# Reading a nanobody interface on an ABM domain, edit by edit

The target is an ABM domain-containing protein, and the binder is a nanobody.

Target sequence: MAKAYLQITLKINAPEREAATKVYTAYKEPFLSGISGAVSKELLVRDEDVQVLHGFTSEADAKAYLESDLFTNDVVVGLKDLLQAEPEIRIYSTF

Starting nanobody: DVQLQASGGGSVQAGGSLRLSCVASQNIFRLLGMGWYRQVPGSQRERVALIAFDYIDYAGSVEGRFTISRDNAKNSIYLQMNNLKPEDSAVYYCRAWAGRSYWGQGTQVTVSS

Co-folded model of the target and the binder:
Amino acid sequence: MAKAYLQITLKINAPEREAATKVYTAYKEPFLSGISGAVSKELLVRDEDVQVLHGFTSEADAKAYLESDLFTNDVVVGLKDLLQAEPEIRIYSTF
Amino acid sequence: DVQLQASGGGSVQAGGSLRLSCVASQNIFRLLGMGWYRQVPGSQRERVALIAFDYIDYAGSVEGRFTISRDNAKNSIYLQMNNLKPEDSAVYYCRAWAGRSYWGQGTQVTVSS
Repeated sequence: MAKAYLQITLKINAPEREAATKVYTAYKEPFLSGISGAVSKELLVRDEDVQVLHGFTSEADAKAYLESDLFTNDVVVGLKDLLQAEPEIRIYSTF
Repeated sequence: DVQLQASGGGSVQAGGSLRLSCVASQNIFRLLGMGWYRQVPGSQRERVALIAFDYIDYAGSVEGRFTISRDNAKNSIYLQMNNLKPEDSAVYYCRAWAGRSYWGQGTQVTVSS
């Protein structure tokens, strides 16, 4: 069970949502299988934005992921040209 | 490749302030995580501050005293260090990650009591 969640909120316009979903799908298994402490990854969708919700076994693991090559490749390489604004990043611990 | 140039170190008495700068040679920091690390000889580098877009985190030992900031127009991050203590003495390094990690050469901070 996750002890921490990383929320990455992304401003992506409707025409780019399909491409963004493909990036999410491509990076989901590499995250779950390769990132220390990773336990879940979900894509949350609403009209104004999308959010990738990452579950971790600890807050420290969530913070370490932000320094990882996989995070950089997901956001910088995979999503950069689709974003309308810089991502919003939040880390929460579970109660 | 990306070059990071850290500067702003020096000697200061305890209670003083210094501002470190790290400028990137290319326009890569707009979408990168960047941070400040420090190392005392014989020890591992420790993270001092991290900035990834709007997310900022500090080591507990510097929280409330140090402030990291980013200026995308100047390809730079900064570390404002206030109320410096002798235990803050170290070589300070900036780091950026964009597909791989890049490190600056470091700048020495020396705080005398």

Nothing here was measured: the structures are computed, and so are the outcomes, which reflect how a structure prediction model rated each variant's interface. Numbering runs sequentially along each chain shown, not by an antibody scheme.

## CDR1 and CDR2 over the target's hydrophobic patches

Round 1 paired Leu31Met in CDR1 with Tyr55His in CDR2. Leu31 only grazed the target's Val76, while Tyr55 lay against the target's Leu66, Ile89 and Ile91. The variant was predicted to bind far worse than the starting design, which stayed in place. The model found no clear placement for it, so no new contacts can be read. Histidine is smaller and more polar than tyrosine, which may suit this greasy patch less well, but the edits were not separated.

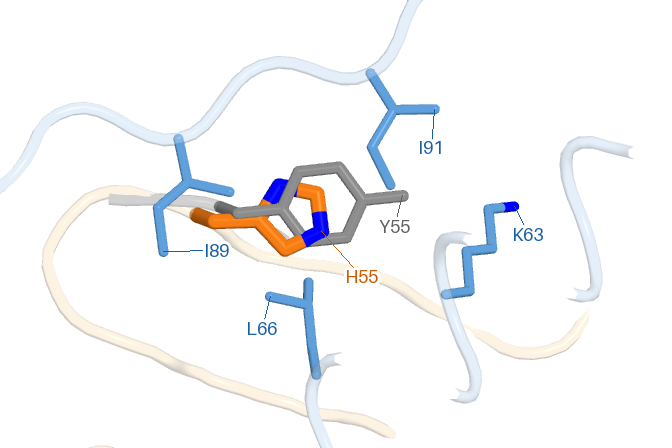
Tyr55His, with the old side chain in gray, the new one in orange and the target's Lys63, Leu66, Ile89 and Ile91 in blue. The close-ups each come from a single predicted structure, whose polar contacts are dashed; only those that persist from model to model count as bonds in the text.

Round 2 made two CDR1 edits, Arg30Tyr and Leu32Glu. Arg30 had no steady contact; Leu32 rested on the target's Thr72 and Val76. The pair was predicted to bind worse, and the starting design was kept. Again the pose was unclear. A likely problem is glutamate's negative charge, a poor partner for nonpolar Val76.

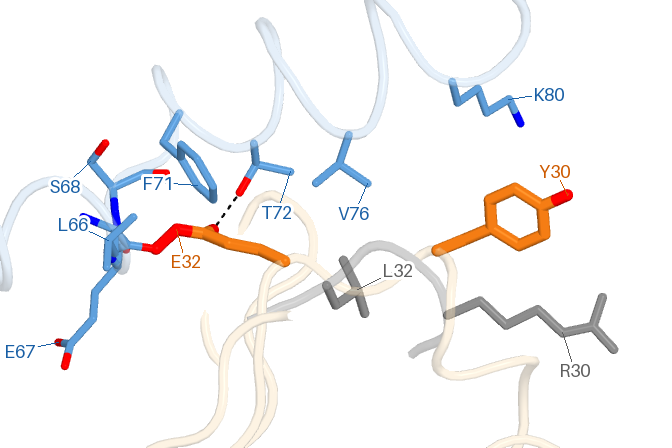
Arg30Tyr and Leu32Glu near the target's Glu67, Thr72 and Val76.

Round 3 combined Phe53Met in CDR2 with Ser101Ile in CDR3. Phe53 covered a broad stretch of the target: Val75, Glu86, Pro87 and Ile89. Ser101 had no steady contact. Predicted binding fell far below that of the starting design, which was carried forward once more. With no reliable pose to inspect, the best guess is that methionine could not replace the flat aromatic ring.

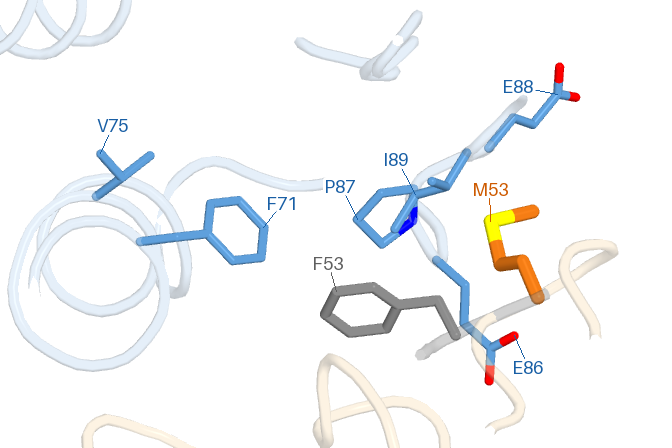
Phe53Met beside the target's Val75, Glu86, Pro87 and Ile89.

## CDR3 beside Glu67 and Thr72

Round 4 brought Met34Leu in CDR1 and Trp97Leu in CDR3. Met34 made no steady contact. Trp97 packed against the target's Leu66 and Glu67 and hydrogen-bonded to the backbone of Leu66. This variant was predicted to bind better, and it became the best design so far. Leu97 touched Glu67 and Thr72, while the binder's Arg95 gained a hydrogen bond to the backbone of Glu67. Perhaps a smaller side chain than tryptophan fits more easily at 97.

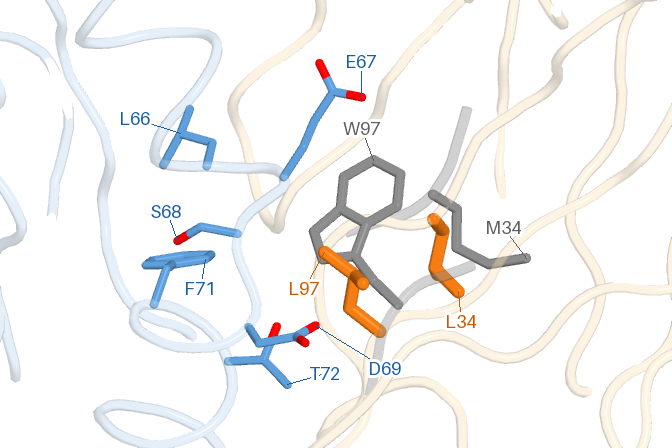
Met34Leu and Trp97Leu near the target's Leu66, Glu67 and Thr72.

Round 5 stayed in CDR3 with Arg95Tyr and Gly99Asp. Arg95 formed a salt bridge with the target's Glu67 and a hydrogen bond to its backbone; Gly99 sat at the margin, near Thr72, Asn73 and Val77. The variant was predicted to bind far worse than the best design so far, which was kept. Its pose was unresolved, but tyrosine cannot supply arginine's positive charge opposite Glu67, a probable part of the loss.

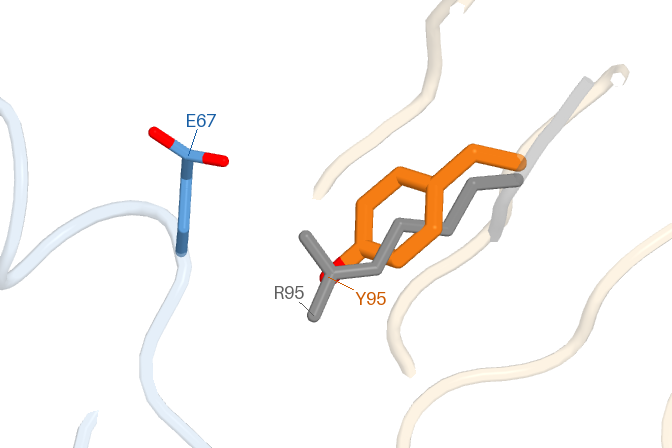
Arg95Tyr laid onto the earlier design's pose, with the target's Glu67.

Round 6 changed four residues: Leu32Ile and Gly33Val in CDR1, Leu97Lys and Gly99Ile in CDR3. Before the edits, Leu32 packed against the target's Phe71, Thr72, Val75 and Val76, and Leu97 against Glu67 and Thr72. Gly33 and Gly99 made only marginal contact. The combination was predicted to bind better and became the best design so far. Lys97 kept its neighbors and added a salt bridge with the target's Asp69. Val33 reached Phe71 and Ile99 reached Val77, while Ile32 lost its steady contacts and Arg95 its backbone hydrogen bond. Lysine's charge, opposite to that of Asp69, plausibly helped, though four edits share the result.

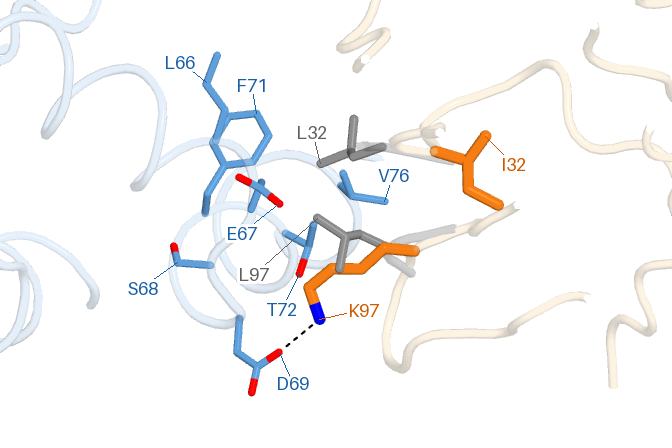
Leu32Ile and Leu97Lys near the target's Glu67, Asp69, Phe71 and Thr72.

## CDR2 around Phe53

Round 7 tested Phe53Val in CDR2 and Ala98Trp in CDR3. Phe53 now touched the target's Phe71, Val75, Glu86, Pro87 and Ile89, and the backbone of Ala98 hydrogen-bonded to Thr72. Predicted binding was far worse, leaving the best design so far unchanged. No dependable pose emerged. Valine is nonpolar but much smaller than phenylalanine and has no ring, so it probably covers less of this surface.

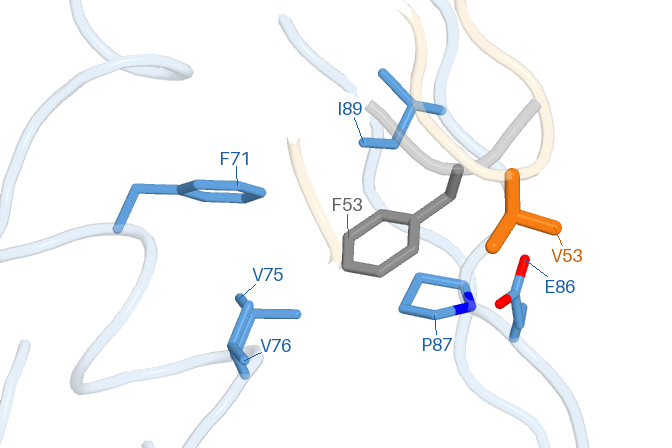
Phe53Val laid onto the earlier design's pose, near the target's Phe71, Val75, Pro87 and Ile89.

Round 8 introduced Phe29Ser in CDR1 and Ala52Val in CDR2. Phe29 came near the target's Glu86, and Ala52 near Leu66 and Ile89, all only lightly. The variant was predicted to bind better and became the best design so far. Val52 now packed against Leu66, while Ser29 had no steady contact. Nearby, Ile32 gained Thr72, Phe53 gained Val76, and Val33 exchanged Phe71 for Glu67. The extra nonpolar bulk at 52 may have helped, but serine's share is unknown.

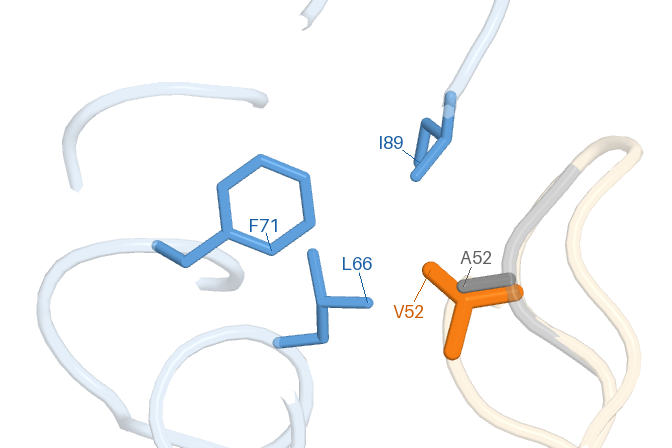
Ala52Val beside the target's Leu66, Phe71 and Ile89.

Round 9 replaced two CDR2 aromatics, with Phe53Gln and Tyr55Val. Phe53 rested on the target's Phe71, Val76, Glu86, Pro87 and Ile89; Tyr55 still covered Leu66, Ile89 and Ile91. The pair was predicted to bind far worse, and the best design so far stood. The model offered no settled pose. Losing both rings from a largely nonpolar surface is a reasonable explanation.

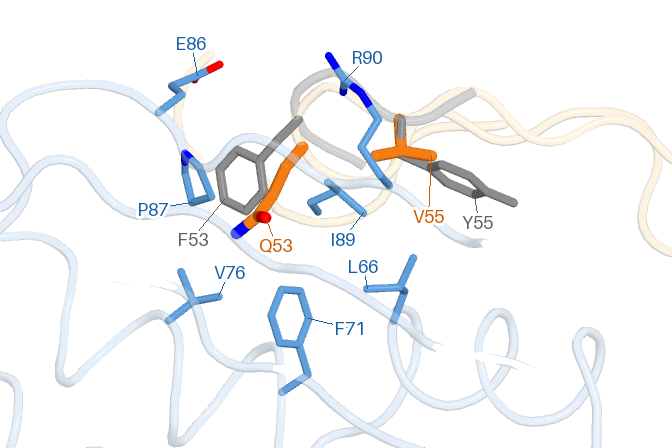
Phe53Gln and Tyr55Val laid onto the earlier design's pose, near the target's Leu66, Phe71, Pro87 and Ile89.

Round 10 joined Val33Trp in CDR1 with Val52Ala, Phe53Val and Asp57Leu in CDR2. Val33 touched the target's Glu67, Val52 touched Leu66, and Phe53 held the broad patch described above. Asp57 formed a salt bridge with the target's Lys63. Predicted binding was far worse, so the edits were dropped. Without a clear pose the four effects cannot be divided, but leucine certainly gives up the charge that paired with Lys63.

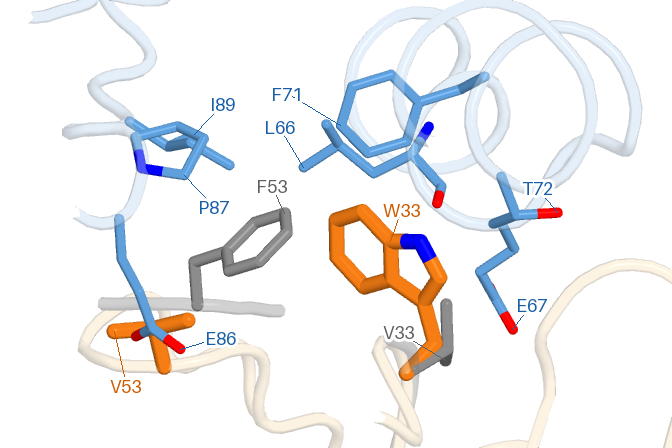
Val33Trp and Phe53Val laid onto the earlier design's pose, near the target's Glu67, Phe71, Pro87 and Ile89.

## Where CDR2 and CDR3 share the surface

Round 11 trimmed one residue in each loop: Val52Ala in CDR2 and Ile99Gly in CDR3. Val52 packed against the target's Leu66 and Ile99 against Asn73. The variant was predicted to bind worse than the best design so far, which was retained. Ala52 still touched Leu66, but Gly99 had only marginal contacts, and Ala98 lost its backbone hydrogen bond to Thr72. Alanine's smaller nonpolar surface may be one cause; the pair does not isolate it.

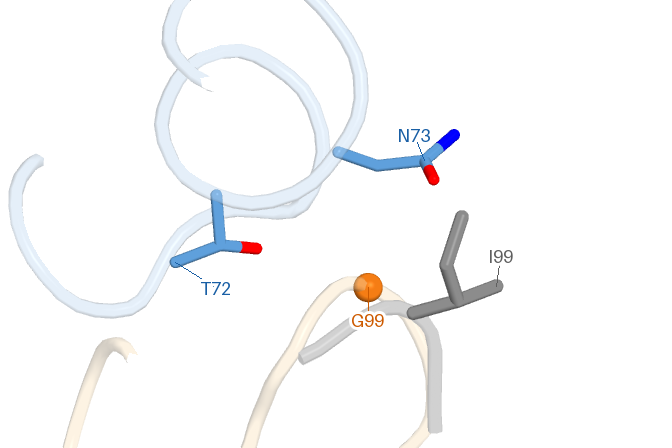
Ile99Gly near the target's Thr72 and Asn73.

Round 12 repeated Val52Ala in CDR2 and added Lys97Trp in CDR3. Val52 lay on the target's Leu66; Lys97 formed a salt bridge with Asp69 and packed against Thr72. Predicted binding came out far worse, and the edits were not kept. Trp97 touched Glu67 and Thr72 and hydrogen-bonded to the backbone of Glu67, but the salt bridge was gone. Ala52 only skimmed Ile89, and Phe53 lost Phe71 and Val76. Replacing a positive charge beside Asp69 with a neutral ring likely contributed.

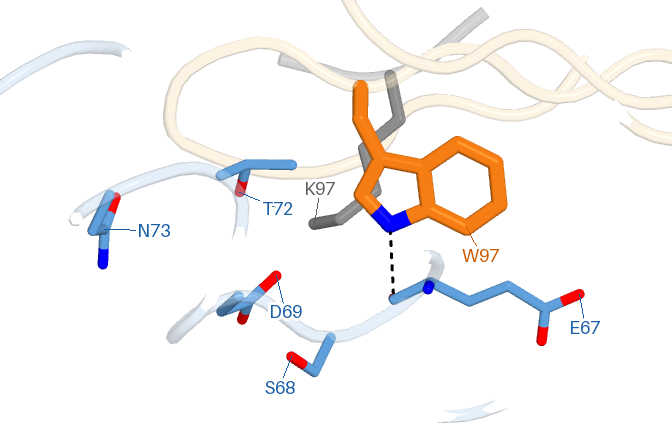
Lys97Trp near the target's Glu67, Asp69 and Thr72.

Round 13 carried Val52Ala and Asp54His in CDR2, with Arg95Ile and Lys97Arg in CDR3. Val52 and Lys97 had the contacts just described. Asp54 paired with the target's Arg90, touched Glu88 and hydrogen-bonded to the backbone of Ile89, while Arg95 paired with Glu67. The set was predicted to bind far worse, and the best design so far remained. Arg97 kept the salt bridge with Asp69 and gained a hydrogen bond to the backbone of Glu67. By contrast, His54 barely met Glu86 and Pro87, and Ile95 had no steady contact. The loss of two charge pairs, with Arg90 and Glu67, is the likeliest reason.

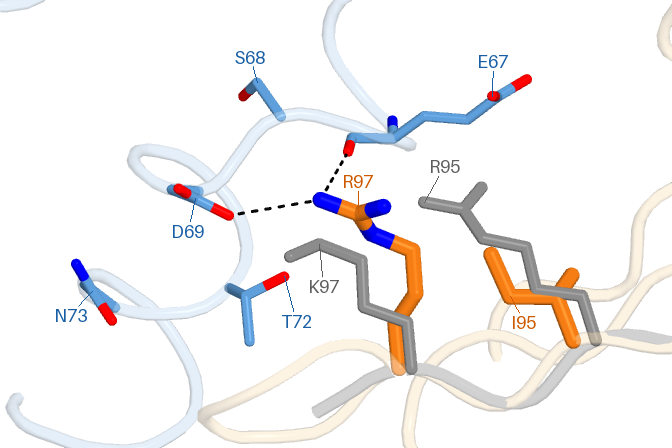
Arg95Ile and Lys97Arg near the target's Glu67, Asp69 and Thr72.

Round 14 edited neighboring CDR2 residues, Asp54Glu and Tyr55Gly. Asp54 held its contacts with the target's Glu88, Ile89 and Arg90; Tyr55 covered Leu66, Ile89 and Ile91. The result was far worse predicted binding, and neither edit was carried forward. The pose could not be trusted. Glutamate keeps the negative charge, whereas glycine has no side chain to cover the nonpolar patch, so Tyr55Gly is the more obvious suspect, though not an isolated one.

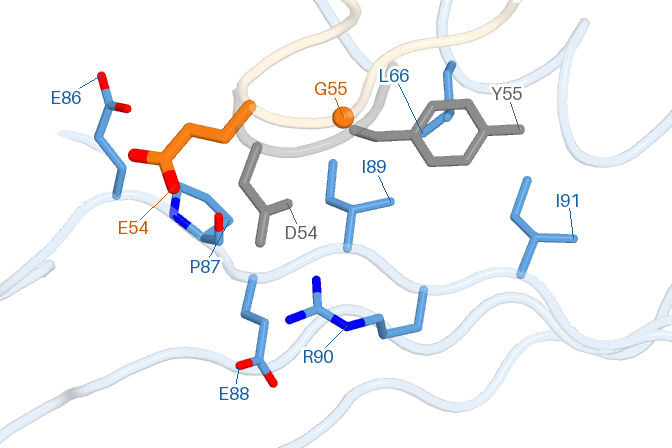
Asp54Glu and Tyr55Gly laid onto the earlier design's pose, near the target's Leu66, Ile89, Arg90 and Ile91.

## CDR1 with its neighbors

Round 15 spread four edits over three loops: Ile32Ala in CDR1, Leu50Phe and Phe53Leu in CDR2, and Arg95Thr in CDR3. Ile32 packed against the target's Thr72 and Val76, Leu50 against Glu67, and Phe53 across its usual patch. Arg95 paired with Glu67. Predicted binding was far worse, so the best design so far held. Phe50 added Leu66, and the binder's Arg30 gained a salt bridge with Glu86. But Ala32 only brushed Val76, Leu53 lost Phe71 and Val76, and Thr95 had no steady contact. The missing charge opposite Glu67 probably mattered, among other losses.

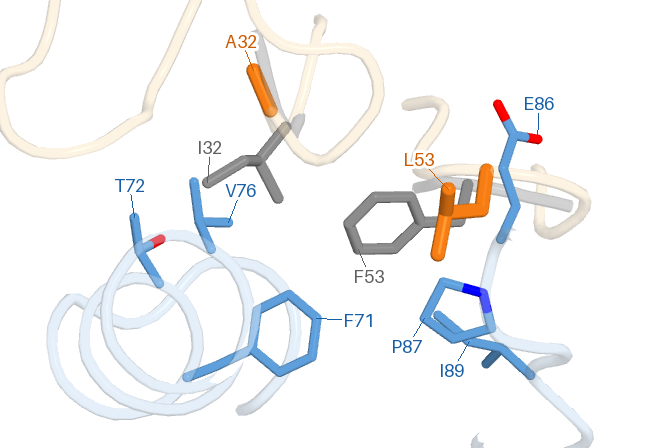
Ile32Ala and Phe53Leu near the target's Phe71, Thr72, Val76 and Pro87.

Round 16 tried Val33Met in CDR1 and Ile99Leu in CDR3. Val33 touched the target's Glu67 and Ile99 touched Asn73. The variant was predicted to bind far worse and was set aside. Met33 made only slight contact with Glu67, yet Leu99 kept Asn73 and added a backbone hydrogen bond to it. Elsewhere, Arg47 packed against Glu67 and Val52 against Phe71. These contacts do not explain so large a drop.

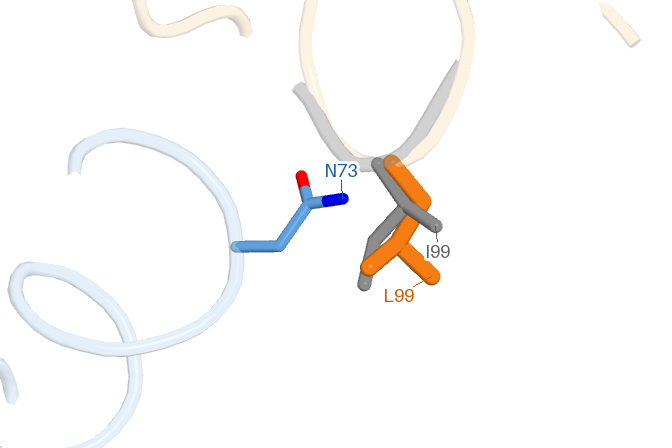
Ile99Leu beside the target's Asn73.

Round 17 put Ile32Val in CDR1 together with Ile99Gly in CDR3. Ile32 rested on the target's Thr72 and Val76, Ile99 on Asn73. Predicted binding was about the same, and the best design so far was not replaced. Val32 touched Phe71 as well as Thr72 and Val76. The backbone of Gly99 hydrogen-bonded to Thr72 as that of Ala98 ceased to. Valine's similarity to isoleucine may account for the small effect.

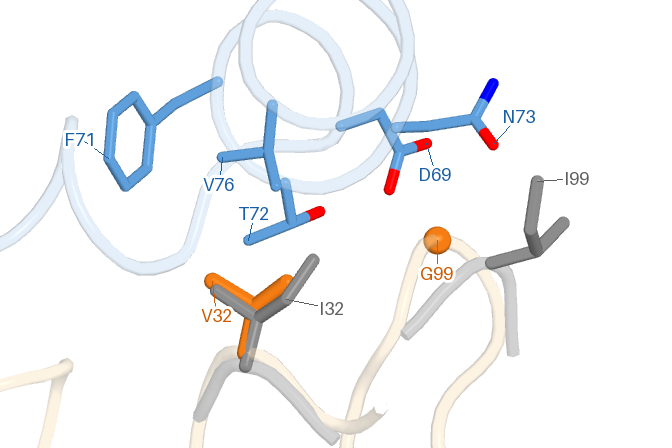
Ile32Val and Ile99Gly near the target's Phe71, Thr72, Asn73 and Val76.

## CDR2 from Lys63 to Arg90

Round 18 combined Leu31Phe in CDR1 with Leu50Met in CDR2. Leu31 had no steady contact, and Leu50 packed against the target's Glu67. The pair was predicted to bind better and became the best design so far. Met50 touched both Lys63 and Glu67, and the binder's Arg47 now packed against Glu67 too. Phe31 still had no steady contact. Methionine's longer, flexible side chain may explain the added reach, though Phe31 cannot be ruled out as a contributor.

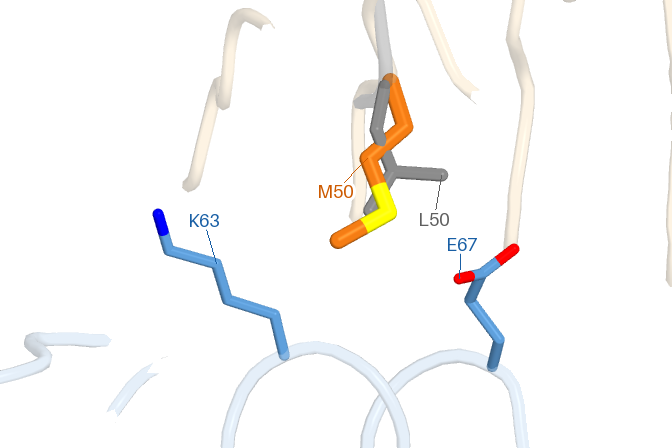
Leu50Met beside the target's Lys63 and Glu67.

Round 19 made two conservative CDR2 edits, Phe53Tyr and Asp54Glu. Phe53 spanned the target's Phe71, Val76, Glu86, Pro87 and Ile89; Asp54 paired with Arg90, touched Glu88 and hydrogen-bonded to the backbone of Ile89. The model predicted essentially unchanged binding, so the edits were not adopted. Tyr53 kept only Glu86 and Pro87, and Glu54 lay near like-charged Glu86 without its former partners. Val52 moved from Leu66 to Ile89. So many lost contacts would suggest a penalty, and the contacts do not show why none appeared.

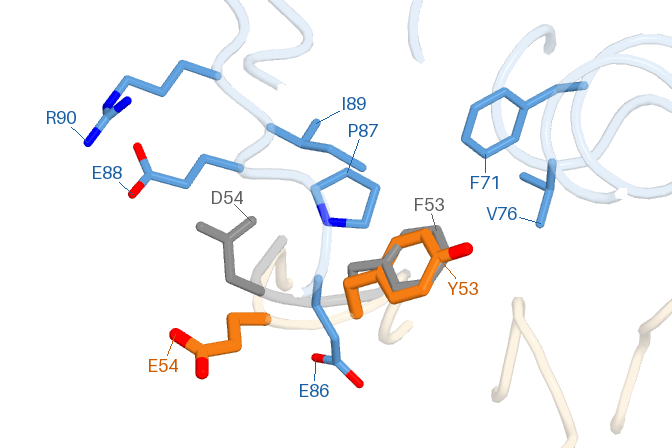
Phe53Tyr and Asp54Glu near the target's Glu86, Pro87, Ile89 and Arg90.

## The overall best design

The overall best was the design from round 18, predicted to bind far better than the starting nanobody.

Best design: DVQLQASGGGSVQAGGSLRLSCVASQNISRFIVLGWYRQVPGSQRERVAMIVFDYIDYAGSVEGRFTISRDNAKNSIYLQMNNLKPEDSAVYYCRAKAIRSYWGQGTQVTVSS

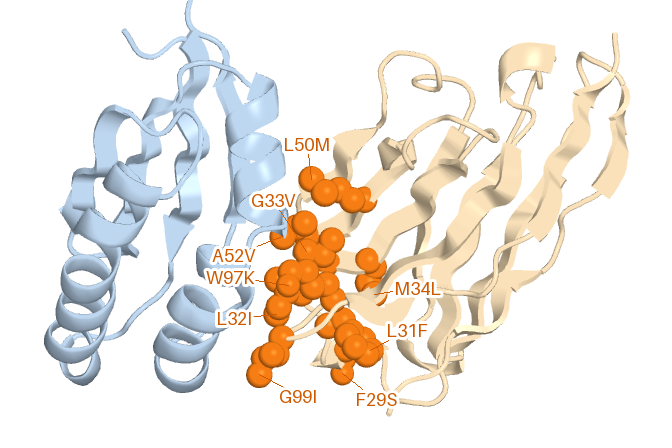
The whole complex, with the target in pale blue, the binder in pale orange and the side chains that differ from the start as orange spheres.

## What this target wants from a binder

The predictions favor aromatic side chains at binder positions 53 and 55, where they cover the target's nonpolar residues from Leu66 to Ile91. Every non-aromatic replacement at 53 came with far worse predicted binding, while tyrosine was tolerated alongside Asp54Glu. All three replacements of Tyr55 fared badly, always in company.

Charge should be matched. Position 95 favors arginine opposite Glu67, and position 97 favors lysine near Asp69; arginine kept that salt bridge, but only in a losing group. Aspartate suits 57, facing Lys63, and 54, facing Arg90, though glutamate at 54 was tolerated once.

Smaller nonpolar residues fit between these anchors: isoleucine or valine at 32, valine at 33 and 52, and methionine at 50. Position 99 is less clear, since glycine appeared in both a worse variant and an unchanged one.

The main things to avoid are removing the rings at 53 and 55, neutralizing the charges that face Glu67 and Asp69, and placing a negative charge at 32. Most edits traveled together, so these are leanings of the model, not isolated effects.